Side-chain edits in a minibinder against a HEPN domain-containing protein

Target, a HEPN domain-containing protein from Bacillota, or possibly one domain of it: MLPENRQALMRYRLSMAKERLDSSKLLLEHASYKDSIGRSYYAMFTAVRAILALDGVDFKKHAGVISYFQREYVKTKIFDVKYSKYLSQAFQIRNNTDYADFFVVSEGEAEEQYERAQDFYKAIARYLIERNTES

Starting design, a 93-residue minibinder: DDDDIDDAMDEAEEEIENALDKSNGKSSAMLKGMEKFAEFMEKVLEKFPEEKEEVKEQFRALLAYFKSALVKNGLMKNKEVAEAFEEMMKILQ

The site on the target is almost entirely helical. It includes the basic residues R11, R13, R20, R39, R49 and R94, the acidic E4 and E19, and nonpolar or aromatic residues such as A8, L9, Y12, M16 and Y42. All structures and binding effects described here are computed, not measured. Edits always refer to binder positions, and each mutant is made from the running best and compared with it. At first this is the starting design, which cannot be placed on the target with confidence.

Mutant 1 carries E54H, Q58M and A61W in helix 3, a combination predicted to be harmful. The edits remove a negative charge and add nonpolar bulk, but neither design has a reliable placement, so contacts cannot explain the result. The starting design is retained.

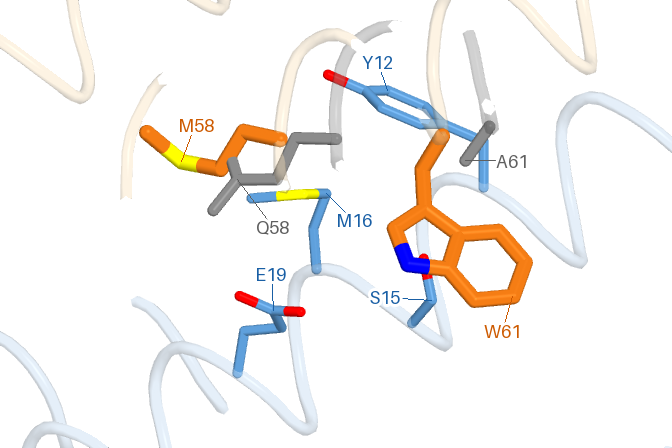
Q58M and A61W with target Y12, S15, M16 and E19; old side chains are gray, new ones orange and target residues blue. Here and below, any dashes link polar atoms that lie close in one sampled model; the description keeps to bonds found in a majority of the models.

Mutant 2 combines D3K in the N-terminal loop with Y65F and S68E in helix 3, and predicted affinity is higher. The binder now has a defined position: its F65 lies against target A8, L9 and Y12, while its E68 touches target A8 and forms a salt bridge with R11. Losing the tyrosine hydroxyl plausibly suits that nonpolar patch, and the glutamate complements the arginine. Binder K3 looks less suitable, since it sits near the like-charged target R94. The contributions are not separable, and all three edits enter the running best.

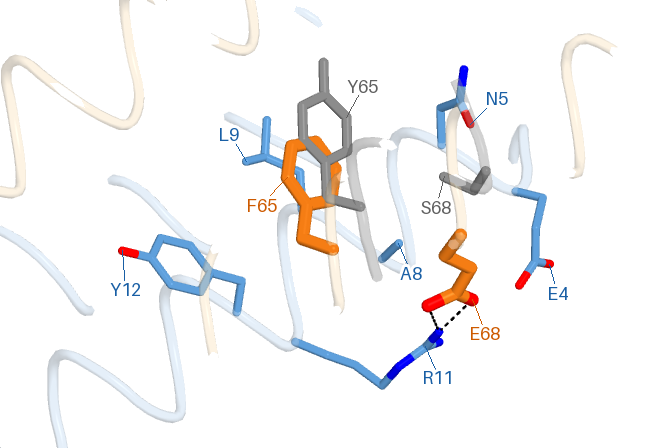
Y65F and S68E with target A8, L9, R11 and Y12.

In mutant 3, E68R and A69F in helix 3 are predicted to be strongly deleterious together, and no reliable complex is obtained. Arginine replaces the partner of target R11 with a charge that would repel it. Binder A69 only grazes target N5, and a phenylalanine may be too large there. Neither edit is kept.

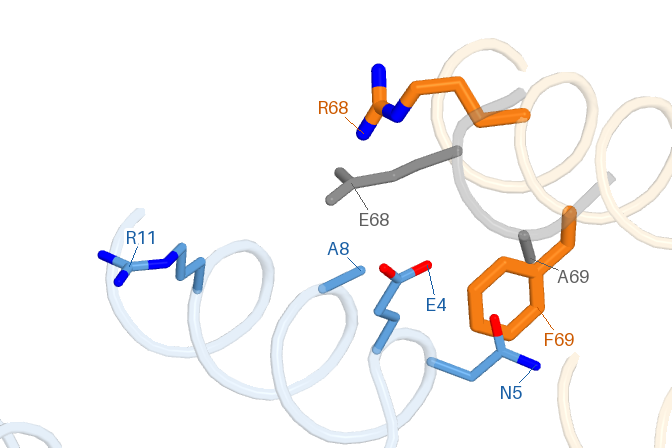
E68R and A69F with target E4, N5, A8 and R11.

Mutant 4 pairs D7N in helix 1 with E68D, and predicted affinity is much lower. In the running best, D7 hydrogen-bonds to target Y42; the mutant's placement is too uncertain to show new contacts. Aspartate at 68 keeps the charge but may be too short to reach target R11, although losing the charge at 7 could also matter. The pair is discarded.

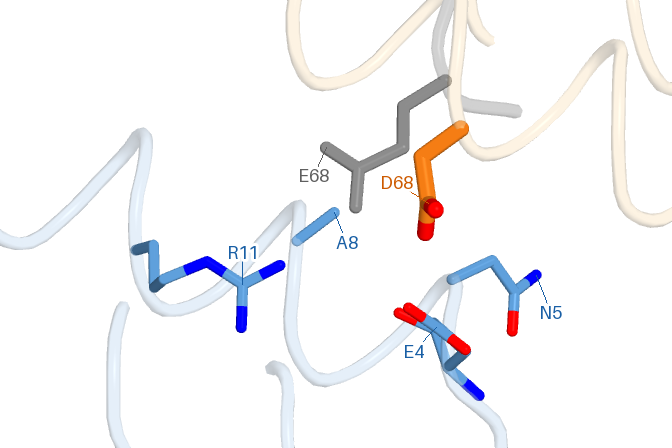
E68D with target E4, N5, A8 and R11.

With D6Q and E13H in helix 1, the modelled interface of mutant 5 deteriorates sharply, and the edits are dropped. Binder D6 forms salt bridges with target R20 and R39, plus a backbone hydrogen bond to R20. Binder E13 pairs with target R13 and R49 while resting on L9 and Y12. Largely neutral replacements cannot balance these arginines, which probably explains why the binder no longer settles in a defined position.

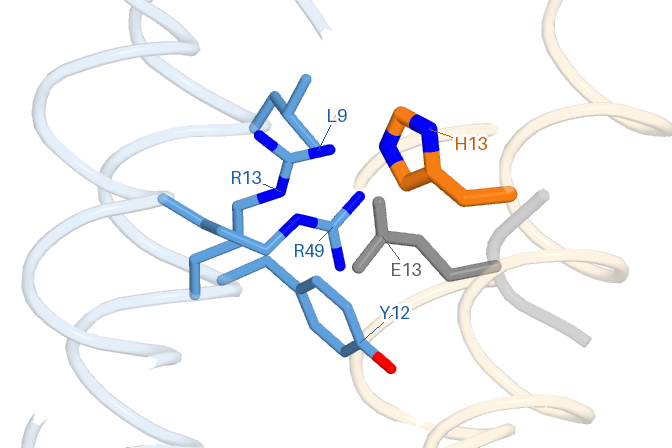
E13H with target L9, Y12, R13 and R49.

Mutant 6 introduces D7S, L62M and E68Y and is predicted to be very harmful. The edits alter the hydrogen-bond partner of target Y42, replace a helix 3 leucine that rests on target Y12, and remove the charge facing target R11. With no dependable model of the new complex, any of them could be responsible. Mutant 2 remains the running best.

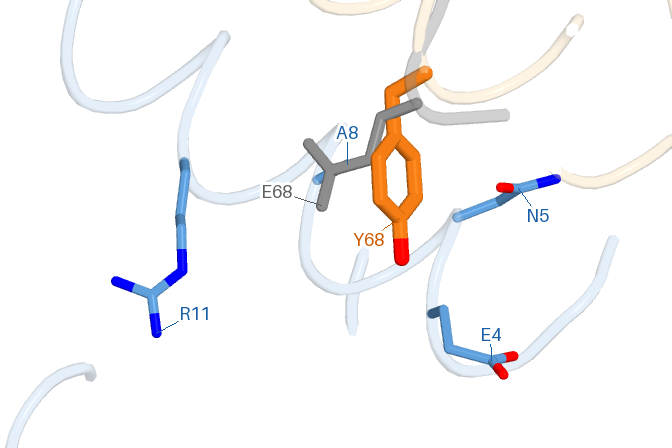
E68Y with target E4, N5, A8 and R11.

For mutant 7, with E13R and E68H, predicted affinity is far lower. The binding mode becomes uncertain, and charge offers a likely reason: position 13 turns positive beside target R13 and R49, while histidine is a poor substitute for the carboxylate facing target R11. Both edits are rejected.

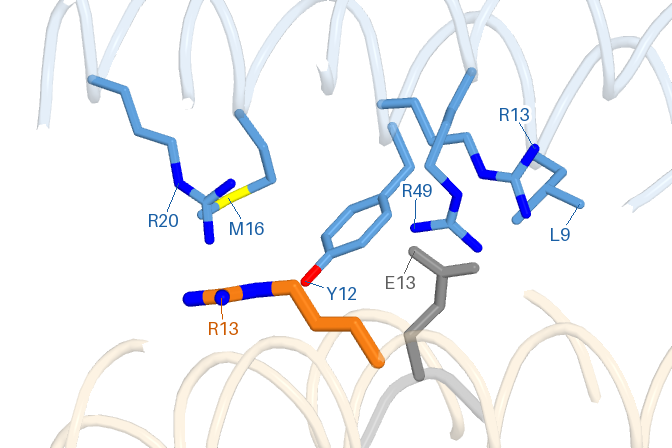
E13R with target L9, Y12, R13, R20 and R49.

Mutant 8 joins E17M in helix 1 to L62S and F65Y, a set predicted to be highly deleterious and not retained. Its own contacts are unresolved. Methionine gives up the salt bridge from binder E17 to target R13, serine offers little surface to target Y12, and tyrosine returns a hydroxyl to the patch at target A8, L9 and Y12. Poorer nonpolar packing by helix 3 is one plausible cause.

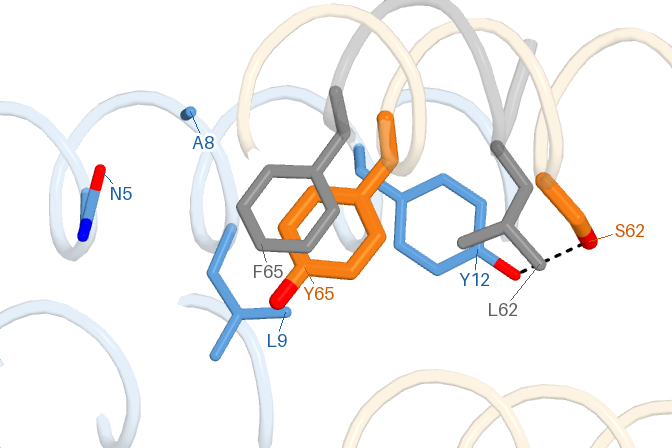
F65Y and L62S with target N5, A8, L9 and Y12.

Mutant 9 carries D6Q and E68W, and the modelled interface deteriorates severely, leaving no trustworthy placement. The edits remove the acids that pair with target R20 and R39 and with target R11, so the result again suggests a need for negative charge at one or both positions. The running best is unchanged.

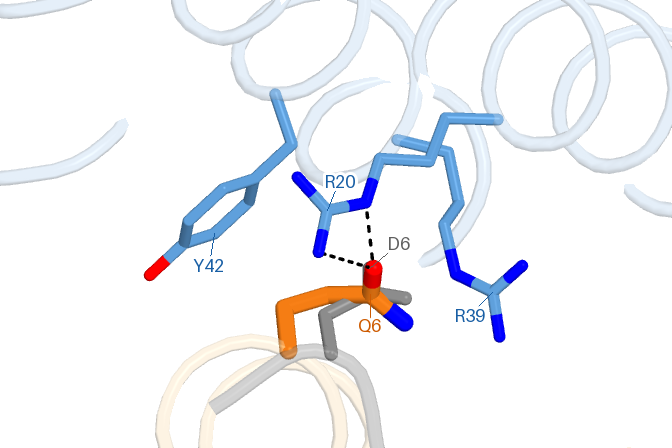
D6Q with target R20, R39 and Y42.

In mutant 10, D2E in the N-terminal loop accompanies E13R, and predicted affinity is much lower. Binder D2 forms a salt bridge with target R39, which glutamate could in principle preserve. The charge reversal beside target R13 and R49 is thus the likelier cause, though it is not isolated and the new contacts cannot be assigned. These edits are also set aside.

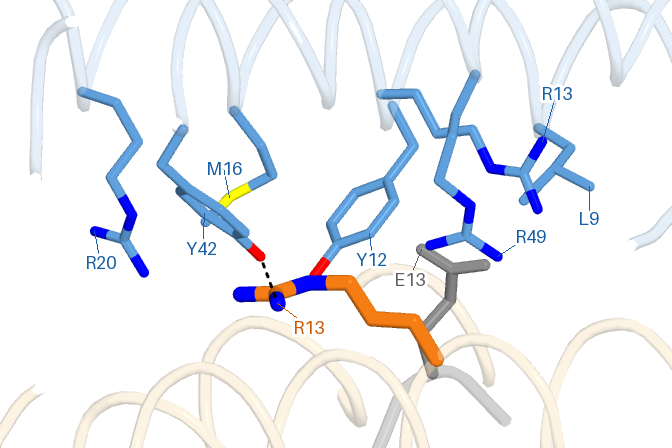
E13R with target Y12, R13, M16, Y42 and R49.

Mutant 11 makes the helix 1 edits D7E and E17V, which together are predicted to be strongly beneficial. Where binder D7 hydrogen-bonds to target Y42, the longer E7 reaches a salt bridge with target R94. Binder E17 touches target L9 and pairs with R13, but also lies near the acidic target D58; V17 instead sits against target M1 and L9. The added reach at 7, relief of repulsion at 17, or both may outweigh the lost salt bridge. Binder D2 also moves against the like-charged target D35. This mutant becomes the running best.

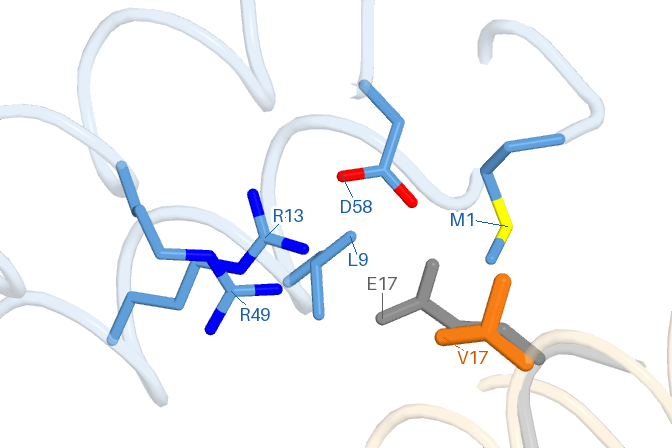
E17V with target M1, L9, R13, R49 and D58.

Mutant 12, with E13G and L20Y in helix 1, is predicted to be very harmful and is not carried forward. Glycine removes the side chain that engages target R13, R49, L9 and Y12, and it tends to destabilize helices. Binder L20 makes only marginal contact with target M1, and the complex is too uncertain to show what tyrosine does there.

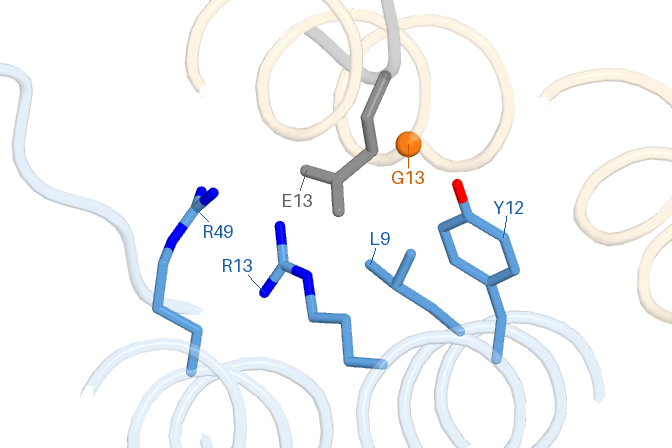
E13G with target L9, Y12, R13 and R49.

With E57R and A69V in helix 3, the modelled interface of mutant 13 improves. Binder E57 has no persistent contact, whereas R57 forms a salt bridge with target E19, so a positive charge appears to suit this part of the site. V69 turns a glancing contact with target N5 into packing. Elsewhere, binder K3 gains a salt bridge with target D98, while binder D2 and A61 lose their packing against target D35 and Y12, respectively. Both edits join the running best.

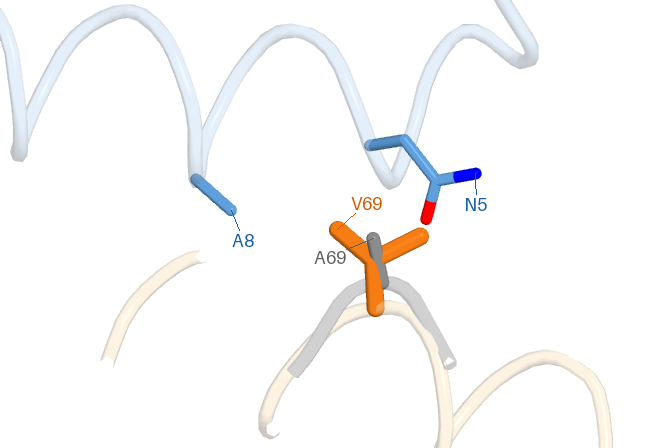
A69V with target N5 and A8.

Mutant 14 adds D4N in the N-terminal loop and A61L in helix 3, and is predicted to be helpful. Binder A61 scarcely reaches target Y12, but L61 packs against Y12, S15, M16 and E19, apparently filling unused space. Position 4 goes from no stable contact to brushing target Y42. Binder E54 gains a hydrogen bond to target S23, and binder R57 now packs against target E19. Binder D1 and D2 move away from the like-charged target D35, although D2 loses its packing on target R39. The leucine is the more evident explanation, but is not tested alone. This mutant is the new running best.

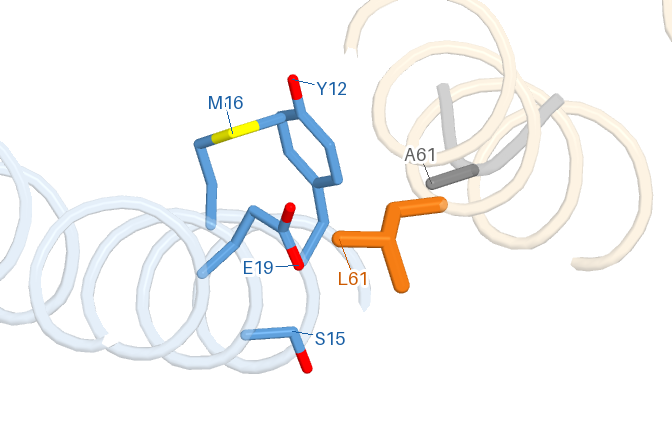
A61L with target Y12, S15, M16 and E19.

In mutant 15, Q58H in helix 3 and E80D in helix 4 are predicted to be roughly neutral. Histidine lies against target M16 and E19 just as glutamine does, and neither acid at 80 makes a lasting contact with the target. Mutant 14 is retained.

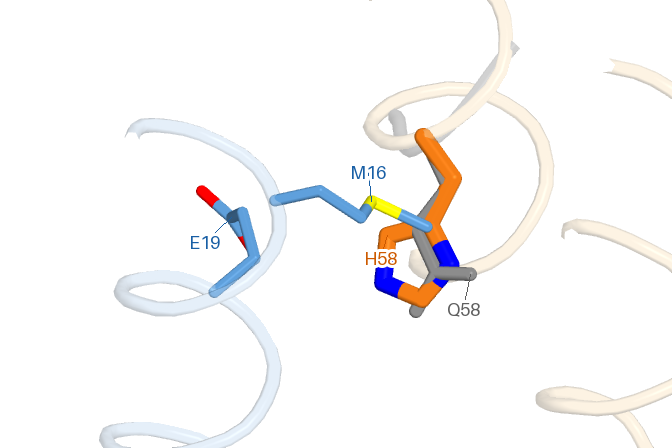
Q58H with target M16 and E19.

Mutant 16 carries M9A in helix 1 and V44A in helix 2, and predicted affinity is about the same. Binder M9 only skims target Y12, M16 and R20, and alanine still skims Y12 and R20; position 44 has no steady target contact either way. Binder N4 and E7 gain packing on target Y42, as does binder I5 on target R39, while binder E54 loses its bonds to target S23 and R39. These shifts may cancel, and the edits are not adopted.

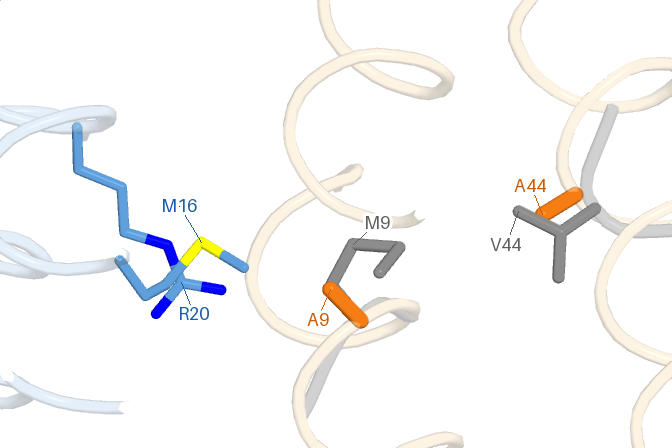
M9A and V44A with target M16 and R20.

The overall best is mutant 14, which carries D3K, D4N, D7E, E17V, E57R, A61L, Y65F, S68E and A69V. Its interface is confidently modelled, and its predicted affinity is far higher than that of the starting design.

Final design: DDKNIDEAMDEAEEEIVNALDKSNGKSSAMLKGMEKFAEFMEKVLEKFPEEKEEVKRQFRLLLAFFKEVLVKNGLMKNKEVAEAFEEMMKILQ

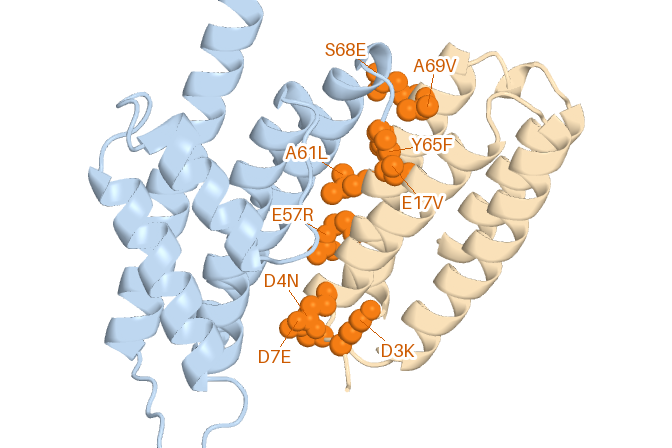
The whole final complex, with the target pale blue, the binder pale orange and the side chains that differ from the start as orange spheres.

The predictions favor a binder that meets this target with an acidic helix 1 and a nonpolar center on helix 3, although preferences at single positions are inferred from combined edits. On helix 1, D6 and D10 face target R20, with D6 also reaching R39; E7 reaches target R94 and Y42; and E13 pairs with target R13 and R49. A small nonpolar residue suits position 17. On helix 3, L61, L62 and F65 cover the patch around target Y12, and V69 rests on target N5. Complementary charges flank them: binder E54 for target R39, binder R57 for target E19, and binder E68 for target R11. Positions 9, 44, 58 and 80 appear to tolerate the replacements tried. The predictions disfavor designs that lose the negative charge at 6, 13 or 68, shorten E68, put a neutral residue at 7, add polarity at 62 or 65, or place large aromatic rings at 61 or 69.